A nanobody against the helical surface of TnpV

Acidic side chains interspersed with hydrophobic ones posed the chemical problem at this helical site on TnpV, a protein from the Pseudomonas aeruginosa group. Covering nonpolar surface is favorable, but stripping water from a neighboring carboxylate is costly unless the binder supplies a hydrogen bond or a positive charge in return.

The target sequence was: MQASQKPNAMQLPNDPMLTMDFEAMLLPELEQMPHWAQTYHQMLMELDPARLMQLSASGELQKHLMSHHDQMVDLELELMREWKLKHPAKENQTMQEAAGRNQQAKMHAKEVIREDMEKSIRLYALETSQKA

The starting nanobody was: QVKLEESGGGLVQAGGSLRLSCAASGSFLFNFTMGWFRQAPGKEREFVADIAFVPGEAYYADSVKGRFTIYRDNYKNTVYLQMNSLKPEDTAVYYCNARSKYLTRDYWGQGTQVTVSS

Folding the sequences together gives this model.
């Protein structure tokens, strides 16, 4: 999707033929999938929809998304650990400060993963189109 | 978890050429700098060359500049080391390396032997 989202209050009148959800037609279980699987699907839809359609047509899409999710969960935990090593807890840290520090580590890890995913998808899409 | 698999080593006469390959598996999502180190018997492992993810900025040890070229295929997650004008002094086990500024651990391949005979 583009850099900004339109407010929901500005939606056009609902016509079933005009409101068919393309994403729902590609993978019915998407809404039940975990975070990185849904994120990866969204990025493929925006950045490399041809690859998304190929994976869907081959029946490999759900497996591909779940395998990716599992890898990103492991990476997220590793990045959080590394961030915390560089930002050690203060002596006398409160429980609220500990929760805040943990949230900062998680936000950092997610930002790194999203940037890496986007760059990787864009490069794949570019090189695939050039080899055609 | 990134795994690195090297290939392309072997025996070659001085003045000859070899191309080493290192394929990374596990995830296309790692923004790793990938490269090569080498270790001759009885010596410390030394840097040879590395290349950034995108765009590919390549750096070389002085001893190999002008003779070796590193390049990368991001779609295959593979880095190549083209070694030309090989010398007996280039004889070593060559190790692929991958690293990220976000992680303290490096990933290493198993090594591939390059032997340059006179």
């Amino acid at each position: 999707m583009q850099a900004s989202q339109k407010p929901n209050a500005m939606q056009l009148p609902n016509d079933p033929m005009l409101t068919m959800d393309f994403e729902a037609m590609l993978l019915p279980e998407l809404e039940q999938m975990p975070h990185w699987a849904q994120t990866y699907h969204q990025m493929l839809m925006e950045l490399d929809p041809a690859r998304l359609m190929q994976l869907s047509a081959s029946g490999e899409l759900q497996k591909h998304l779940m395998s990716h999710h599992d890898q990103m969960v492991d990476l997220e935990l590793e990045l959080m650990r590394e961030w915390k090593l560089k930002h050690p807890a203060k002596e006398n840290q409160t429980m609220q400060e500990a929760a805040g520090r943990n949230q900062q580590a998680k936000m950092h890890a997610k930002e790194v993963i999203r940037e890496d995913m986007e760059k990787s998808i864009r490069l794949y899409a570019l090189e695939t189109s050039q080899k055609a | 978890q990134v795994k690195l698999e090297e290939s392309g080593g072997g025996l070659v006469q001085a003045g000859g050429s070899l191309r080493l390959s290192c394929a990374a598996s596990g995830s296309f999502l790692f923004n790793f700098t990938m490269g090569w180190f080498r270790q001759a018997p009885g010596k410390e492992r030394e840097f040879v060359a590395d290349i950034a993810f995108v765009p590919g900025e390549a750096y070389y040890a002085d001893s190999v500049k002008g003779r070796f070229t590193i390049y990368r295929d991001n779609y295959k997650n593979t880095v190549y080391l083209q070694m030309n004008s090989l010398k007996p002094e280039d004889t070593a086990v060559y190790y692929c390396n991958a690293r990220s500024k976000y992680l303290t651990r490096d990933y290493w391949g198993q090594g591939t032997q390059v032997t340059v005979s006179s």

All structures and binding outcomes here were computed, not measured. Residues were numbered sequentially along each chain, without an antibody numbering scheme.

In the starting model, the binder's CDR1 loop met target Asp116, CDR2 rested against Lys119 and Leu123, and CDR3 covered a patch including Glu78, Leu79, Glu82 and Val112. In each round a script altered the working design, meaning the best one so far.

1. With proline in place of the binder's Tyr102 and histidine in place of Leu103, predicted engagement with the target was greatly impaired. Tyr102 had lain against target Leu79, His108 and Val112, and Leu103 against Glu78 and Glu82. The variant could not be placed reliably and was dropped. Proline may have constrained CDR3 awkwardly, or histidine may have replaced leucine's nonpolar surface poorly.

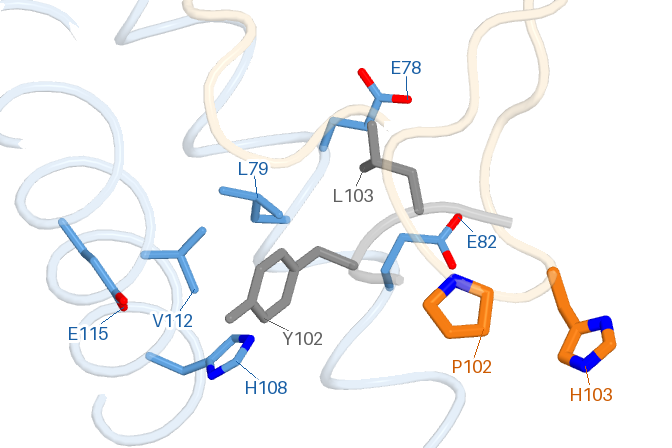
Proline and histidine (orange) in place of Tyr102 and Leu103 (gray), overlaid on the earlier pose, with target Glu78, Leu79, Glu82 and Val112 (blue). In every panel, a dashed line is a polar contact in that particular model; the description keeps to bonds found in a majority of the models.

2. Serine in place of Phe28 and tyrosine in place of Leu29 lowered predicted affinity. Both positions lay in the binder's CDR1, where Leu29 had rested on target Asp116 and Phe28 had only grazed it. Without a trustworthy structure, the effect of shrinking one side chain could not be told from that of enlarging the other. Neither change was kept.

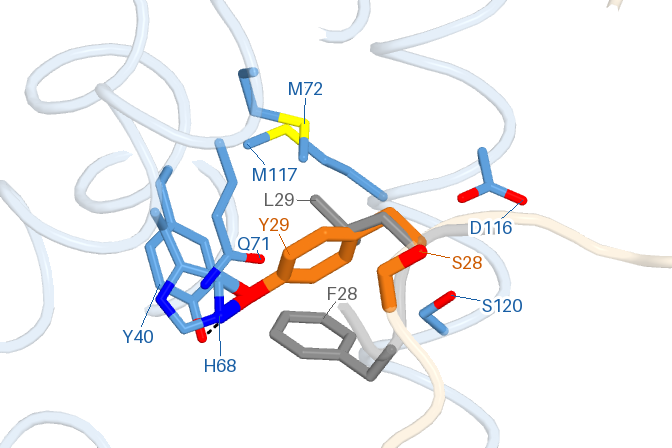
Serine in place of Phe28 and tyrosine in place of Leu29, with target His68, Met72 and Asp116.

3. Isoleucine in place of the binder's Leu29, with methionine in place of Tyr102, seemed to hurt modelled binding. Both replacements were hydrophobic, but whether they preserved the packing on target Asp116 and around Leu79 remained unresolved. Side-chain shape may have mattered beyond hydrophobicity, and the pair was discarded.

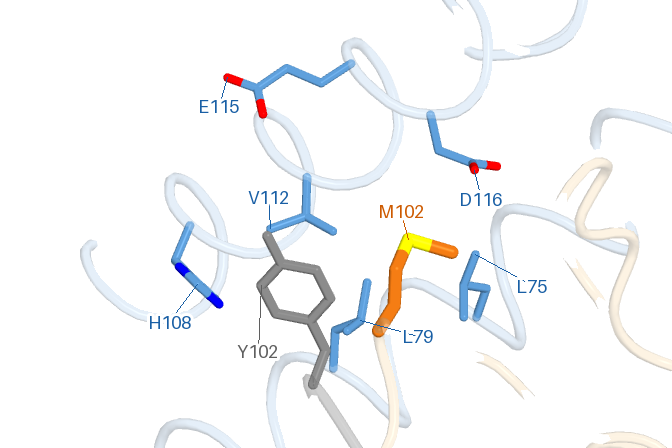
Methionine in place of Tyr102, with target Leu79, His108 and Val112.

4. The variant with glutamate in place of Phe30 and isoleucine in place of Tyr102 was expected to bind more weakly than the working design. The binder's Phe30 had hydrogen-bonded to target Asp116 through its backbone. Glutamate could in principle keep that bond, but would bring negative charge near an acid, while isoleucine removed the ring lying on target Val112. No dependable pose confirmed either explanation, and the variant was set aside.

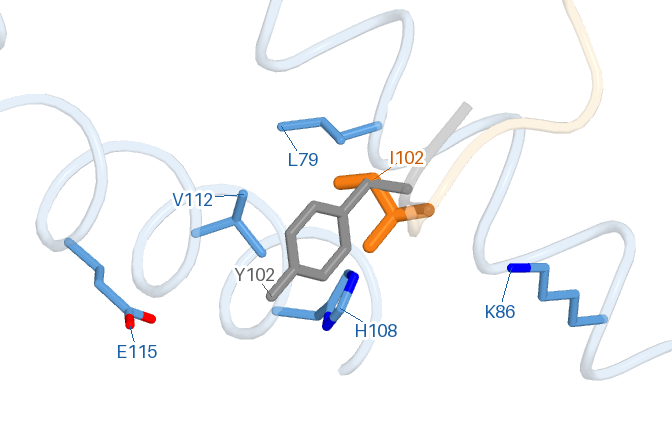
Isoleucine in place of Tyr102, overlaid on the earlier pose, with target Leu79, His108 and Val112.

5. For predicted binding, aspartate in place of Lys101 and histidine in place of Thr104 were harmful together. In CDR3, the backbone of Lys101 had bonded to target Lys86, while Thr104 held target Glu82 through backbone, hydroxyl and packing. The new contacts were uncertain, though losing that compact hydrogen-bond donor was a plausible cost. Both original residues stayed.

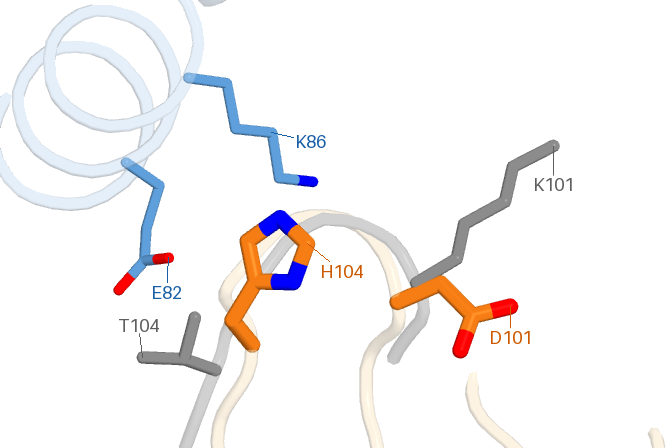
Aspartate in place of Lys101 and histidine in place of Thr104, overlaid on the earlier pose, with target Glu82 and Lys86.

6. With serine in place of Phe28 and isoleucine in place of Phe30, computed binding was worse. CDR1 lost two aromatic rings, and no convincing arrangement emerged. The old contacts with target Asp116, a light touch and a backbone bond, did not readily explain the loss. The working design stood.

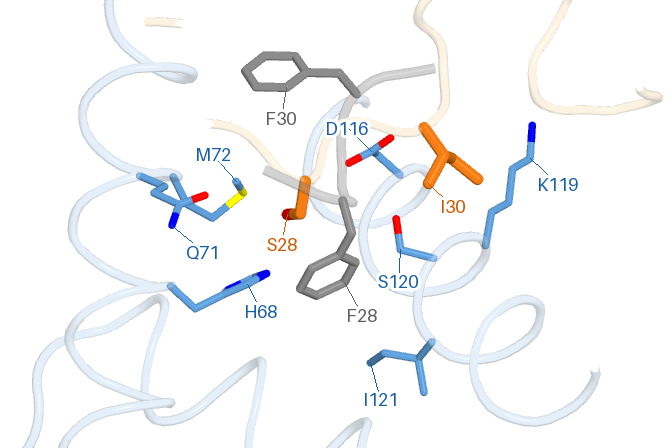
Serine in place of Phe28 and isoleucine in place of Phe30, with target Met72, Asp116 and Ser120.

7. When the binder took on asparagine in place of Phe53 and proline in place of Thr104, its expected engagement was impaired. Phe53 in CDR2 had leaned on target Lys119 and Leu123. Asparagine offered less nonpolar surface, and proline had neither a hydroxyl nor a backbone NH to offer target Glu82. Either could have mattered, but the rejected variant's geometry was unclear.

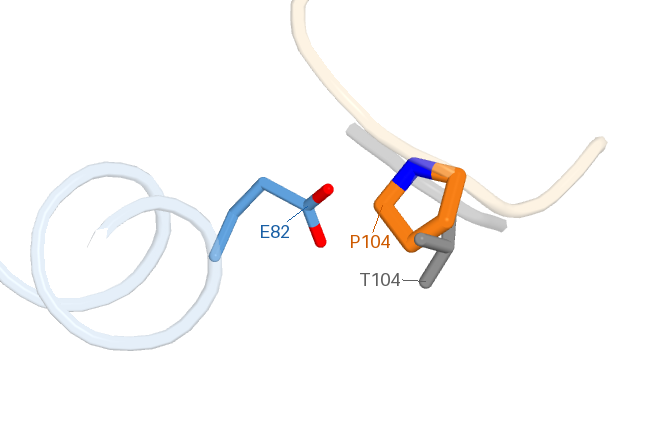
Proline in place of Thr104, with target Glu82.

8. Aspartate in place of the binder's Leu29 and phenylalanine in place of Leu103 sharply lowered predicted affinity. The complex was too uncertain to interpret directly. Aspartate might have repelled target Asp116, where leucine had rested, and the ring might have fitted poorly by target Glu78 and Glu82. This pair was abandoned.

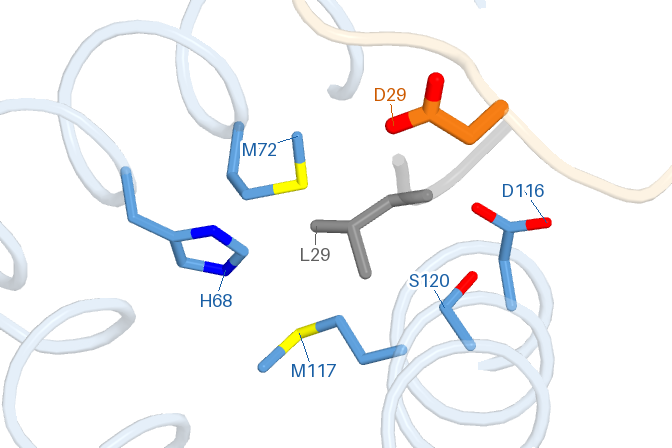
Aspartate in place of Leu29, overlaid on the earlier pose, with target Asp116, Met117 and Ser120.

9. Isoleucine in place of Tyr102 and tyrosine in place of Arg105, both in CDR3, appeared to hurt computed binding. Neutral tyrosine could not reproduce arginine's salt bridge to target Glu78, and isoleucine may have altered the packing around target Leu79. The model settled on no reliable placement, and neither change went forward.

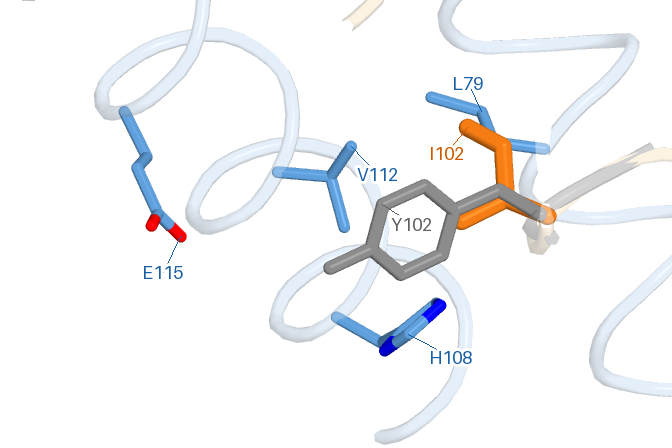
Isoleucine in place of Tyr102, overlaid on the earlier pose, with target Leu79, His108, Val112 and Glu115.

10. The variant with histidine in place of Ser100 and glycine in place of Tyr102 was predicted to bind far more strongly, and it became the working design. In CDR3, Ser100 had lacked a steady contact, whereas His100 lay against target Leu75 and Asp116 and hydrogen-bonded to the latter. Gly102 gave up tyrosine's packing and only brushed target Leu79 and Glu82. The binder also shifted. Its Leu29 packing and its Phe30 and Asn31 backbone bonds to target Asp116 were lost, while its Gln1 gained a hydrogen bond to target Asp74, and its Ser25 and Ser27 to target Gln71. Removing the ring perhaps let histidine reach the helix, but neither change could be credited alone.

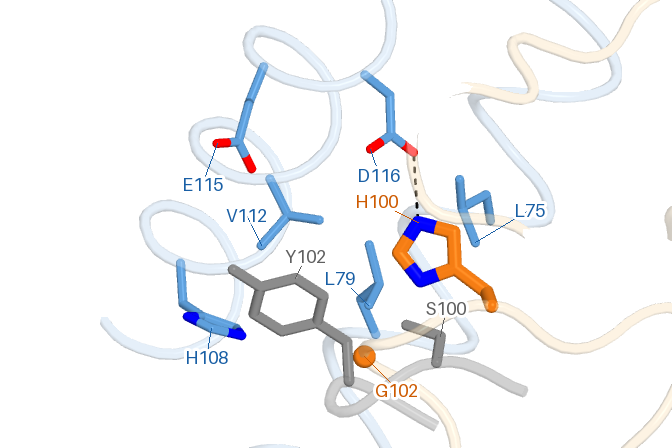
Histidine in place of Ser100 and glycine in place of Tyr102, with target Leu75, Leu79, Val112 and Asp116.

11. For modelled binding, leucine in place of both Asn31 and Phe53 was harmful. The binder's Asn31 had been hydrogen-bonding to target Glu115 and Asp116, whereas Leu31 made a backbone bond to Asp116 and rested on Lys119 and Ser120. Binder Phe53 had by then no steady contact, and Leu53 merely grazed target Leu123. The pose moved, costing the backbone bonds from binder Gln1 and Ser25. New contacts apparently did not repay the lost polar ones, and the changes were dropped.

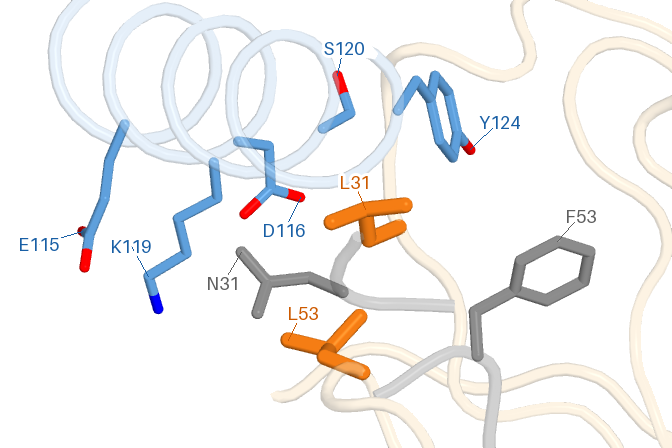
Leucine in place of Asn31 and Phe53, with target Glu115, Asp116, Lys119 and Ser120.

12. With tryptophan in place of Phe53 and lysine in place of Arg105, predicted binding was better, and both were carried forward. Lys105 kept the salt bridge to target Glu78 and added packing against it, while the larger Trp53 just reached target Leu123. These gains may have outweighed the loss of binder Asn31's bond to target Glu115 and of binder His100's packing on target Leu75. Their separate contributions were unknown.

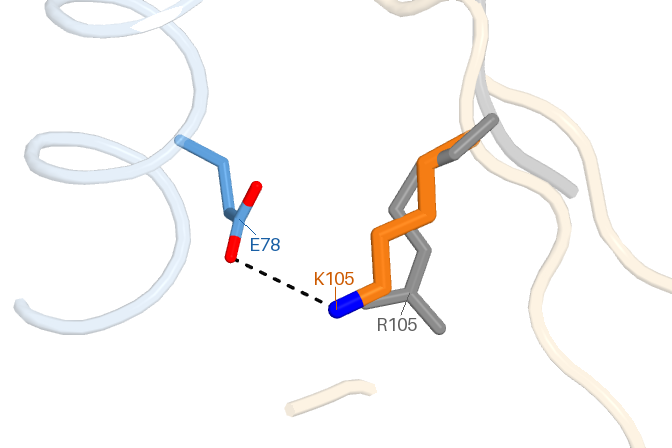
Lysine in place of Arg105, with target Glu78.

13. When the binder took on asparagine in place of Gly26 and glutamate in place of Phe30, its computed engagement was severely impaired. In CDR1, Gly26 had skimmed target Ser67, His68, Gln71 and Met72, while Phe30 lay on target Lys119 and Ser120, with a backbone bond to the serine. The variant yielded no credible pose and was discarded. Lost aromatic packing or lost glycine flexibility could have been responsible.

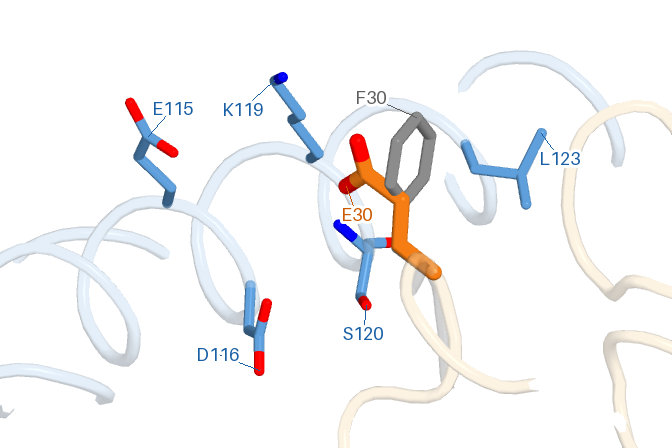
Glutamate in place of Phe30, overlaid on the earlier pose, with target Asp116, Lys119 and Ser120.

14. Leucine in place of the binder's Gly26 and glutamate in place of Ser27 lowered expected affinity. Leu26 pressed against target His68, Gln71 and Met72. Glu27 exchanged serine's bond to target Gln71 for hydrogen bonds to Tyr40 and His68 and a salt bridge with Arg51. Binder Phe30 lost its packing on target Ser120, but the otherwise richer contacts did not explain the result. Replacing glycine possibly strained the loop, and the pair was not kept.

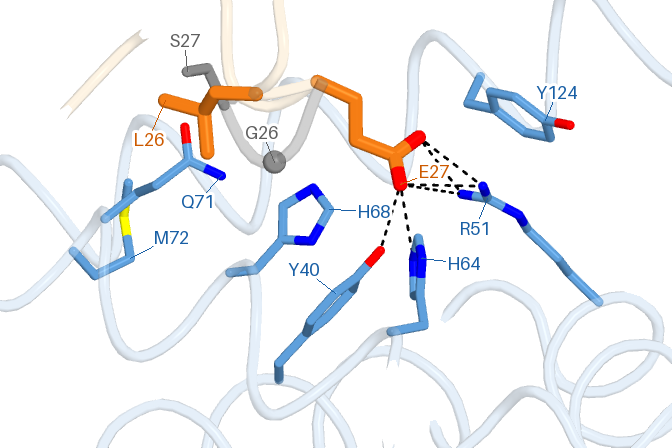
Leucine in place of Gly26 and glutamate in place of Ser27, with target Tyr40, Arg51, His68 and Gln71.

15. Histidine in place of the binder's Gly26, with glutamate in place of Phe30, seemed to hurt predicted binding badly. The variant could not be positioned with confidence and was rejected. As in round 13, it added bulk near target His68 and put an acid where a ring had covered target Lys119 and Ser120. Every variant carrying Glu30 lost ground, which suggested a mismatch, although that change was never tested alone.

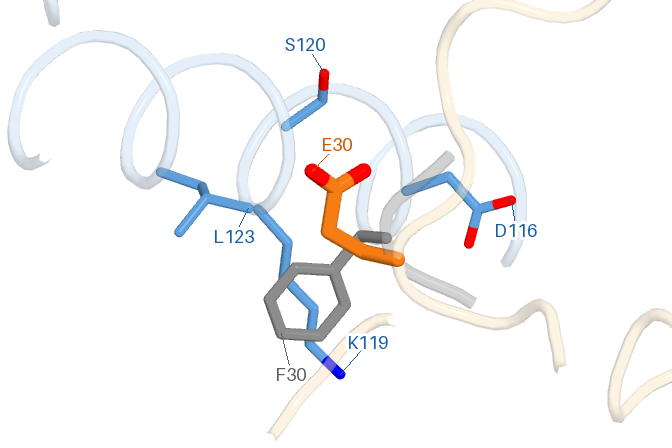
Glutamate in place of Phe30, with target Asp116, Lys119, Ser120 and Leu123.

The best design overall came from round 12 and carried Trp53, His100, Gly102 and Lys105. Its interface was confidently modelled, and its predicted binding was far better than that of the starting nanobody.

Its sequence was: QVKLEESGGGLVQAGGSLRLSCAASGSFLFNFTMGWFRQAPGKEREFVADIAWVPGEAYYADSVKGRFTIYRDNYKNTVYLQMNSLKPEDTAVYYCNARHKGLTKDYWGQGTQVTVSS

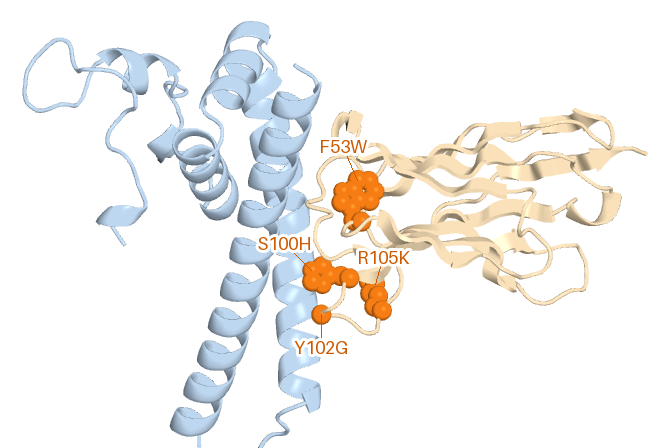
The whole final complex, with the target pale blue, the binder pale orange and the side chains that differ from the start as orange spheres.

The predictions favored a CDR3 that gave the target's acids partners: histidine at binder position 100 for Asp116, threonine at 104 for Glu82 and a positive side chain at 105 for Glu78. These accompanied glycine at 102 and a nonpolar leucine at 103, which covered target Leu75 and Leu79. In CDR1 the favored design had aromatic rings at 28, against a target patch including Tyr40, Met72 and Met117, and at 30, against target Lys119 and Ser120. Its small polar Ser27 and Asn31 bonded to target Gln71 and Asp116, respectively. The framework contributed too, with Arg72 pairing with target Glu127 and Tyr75 resting on target Tyr124.

Although all the evidence came from paired changes, the predictions argued against acids at binder positions 29 and 30, larger residues in place of Gly26, and giving up the hydrogen-bonding side chains at 31 and 104.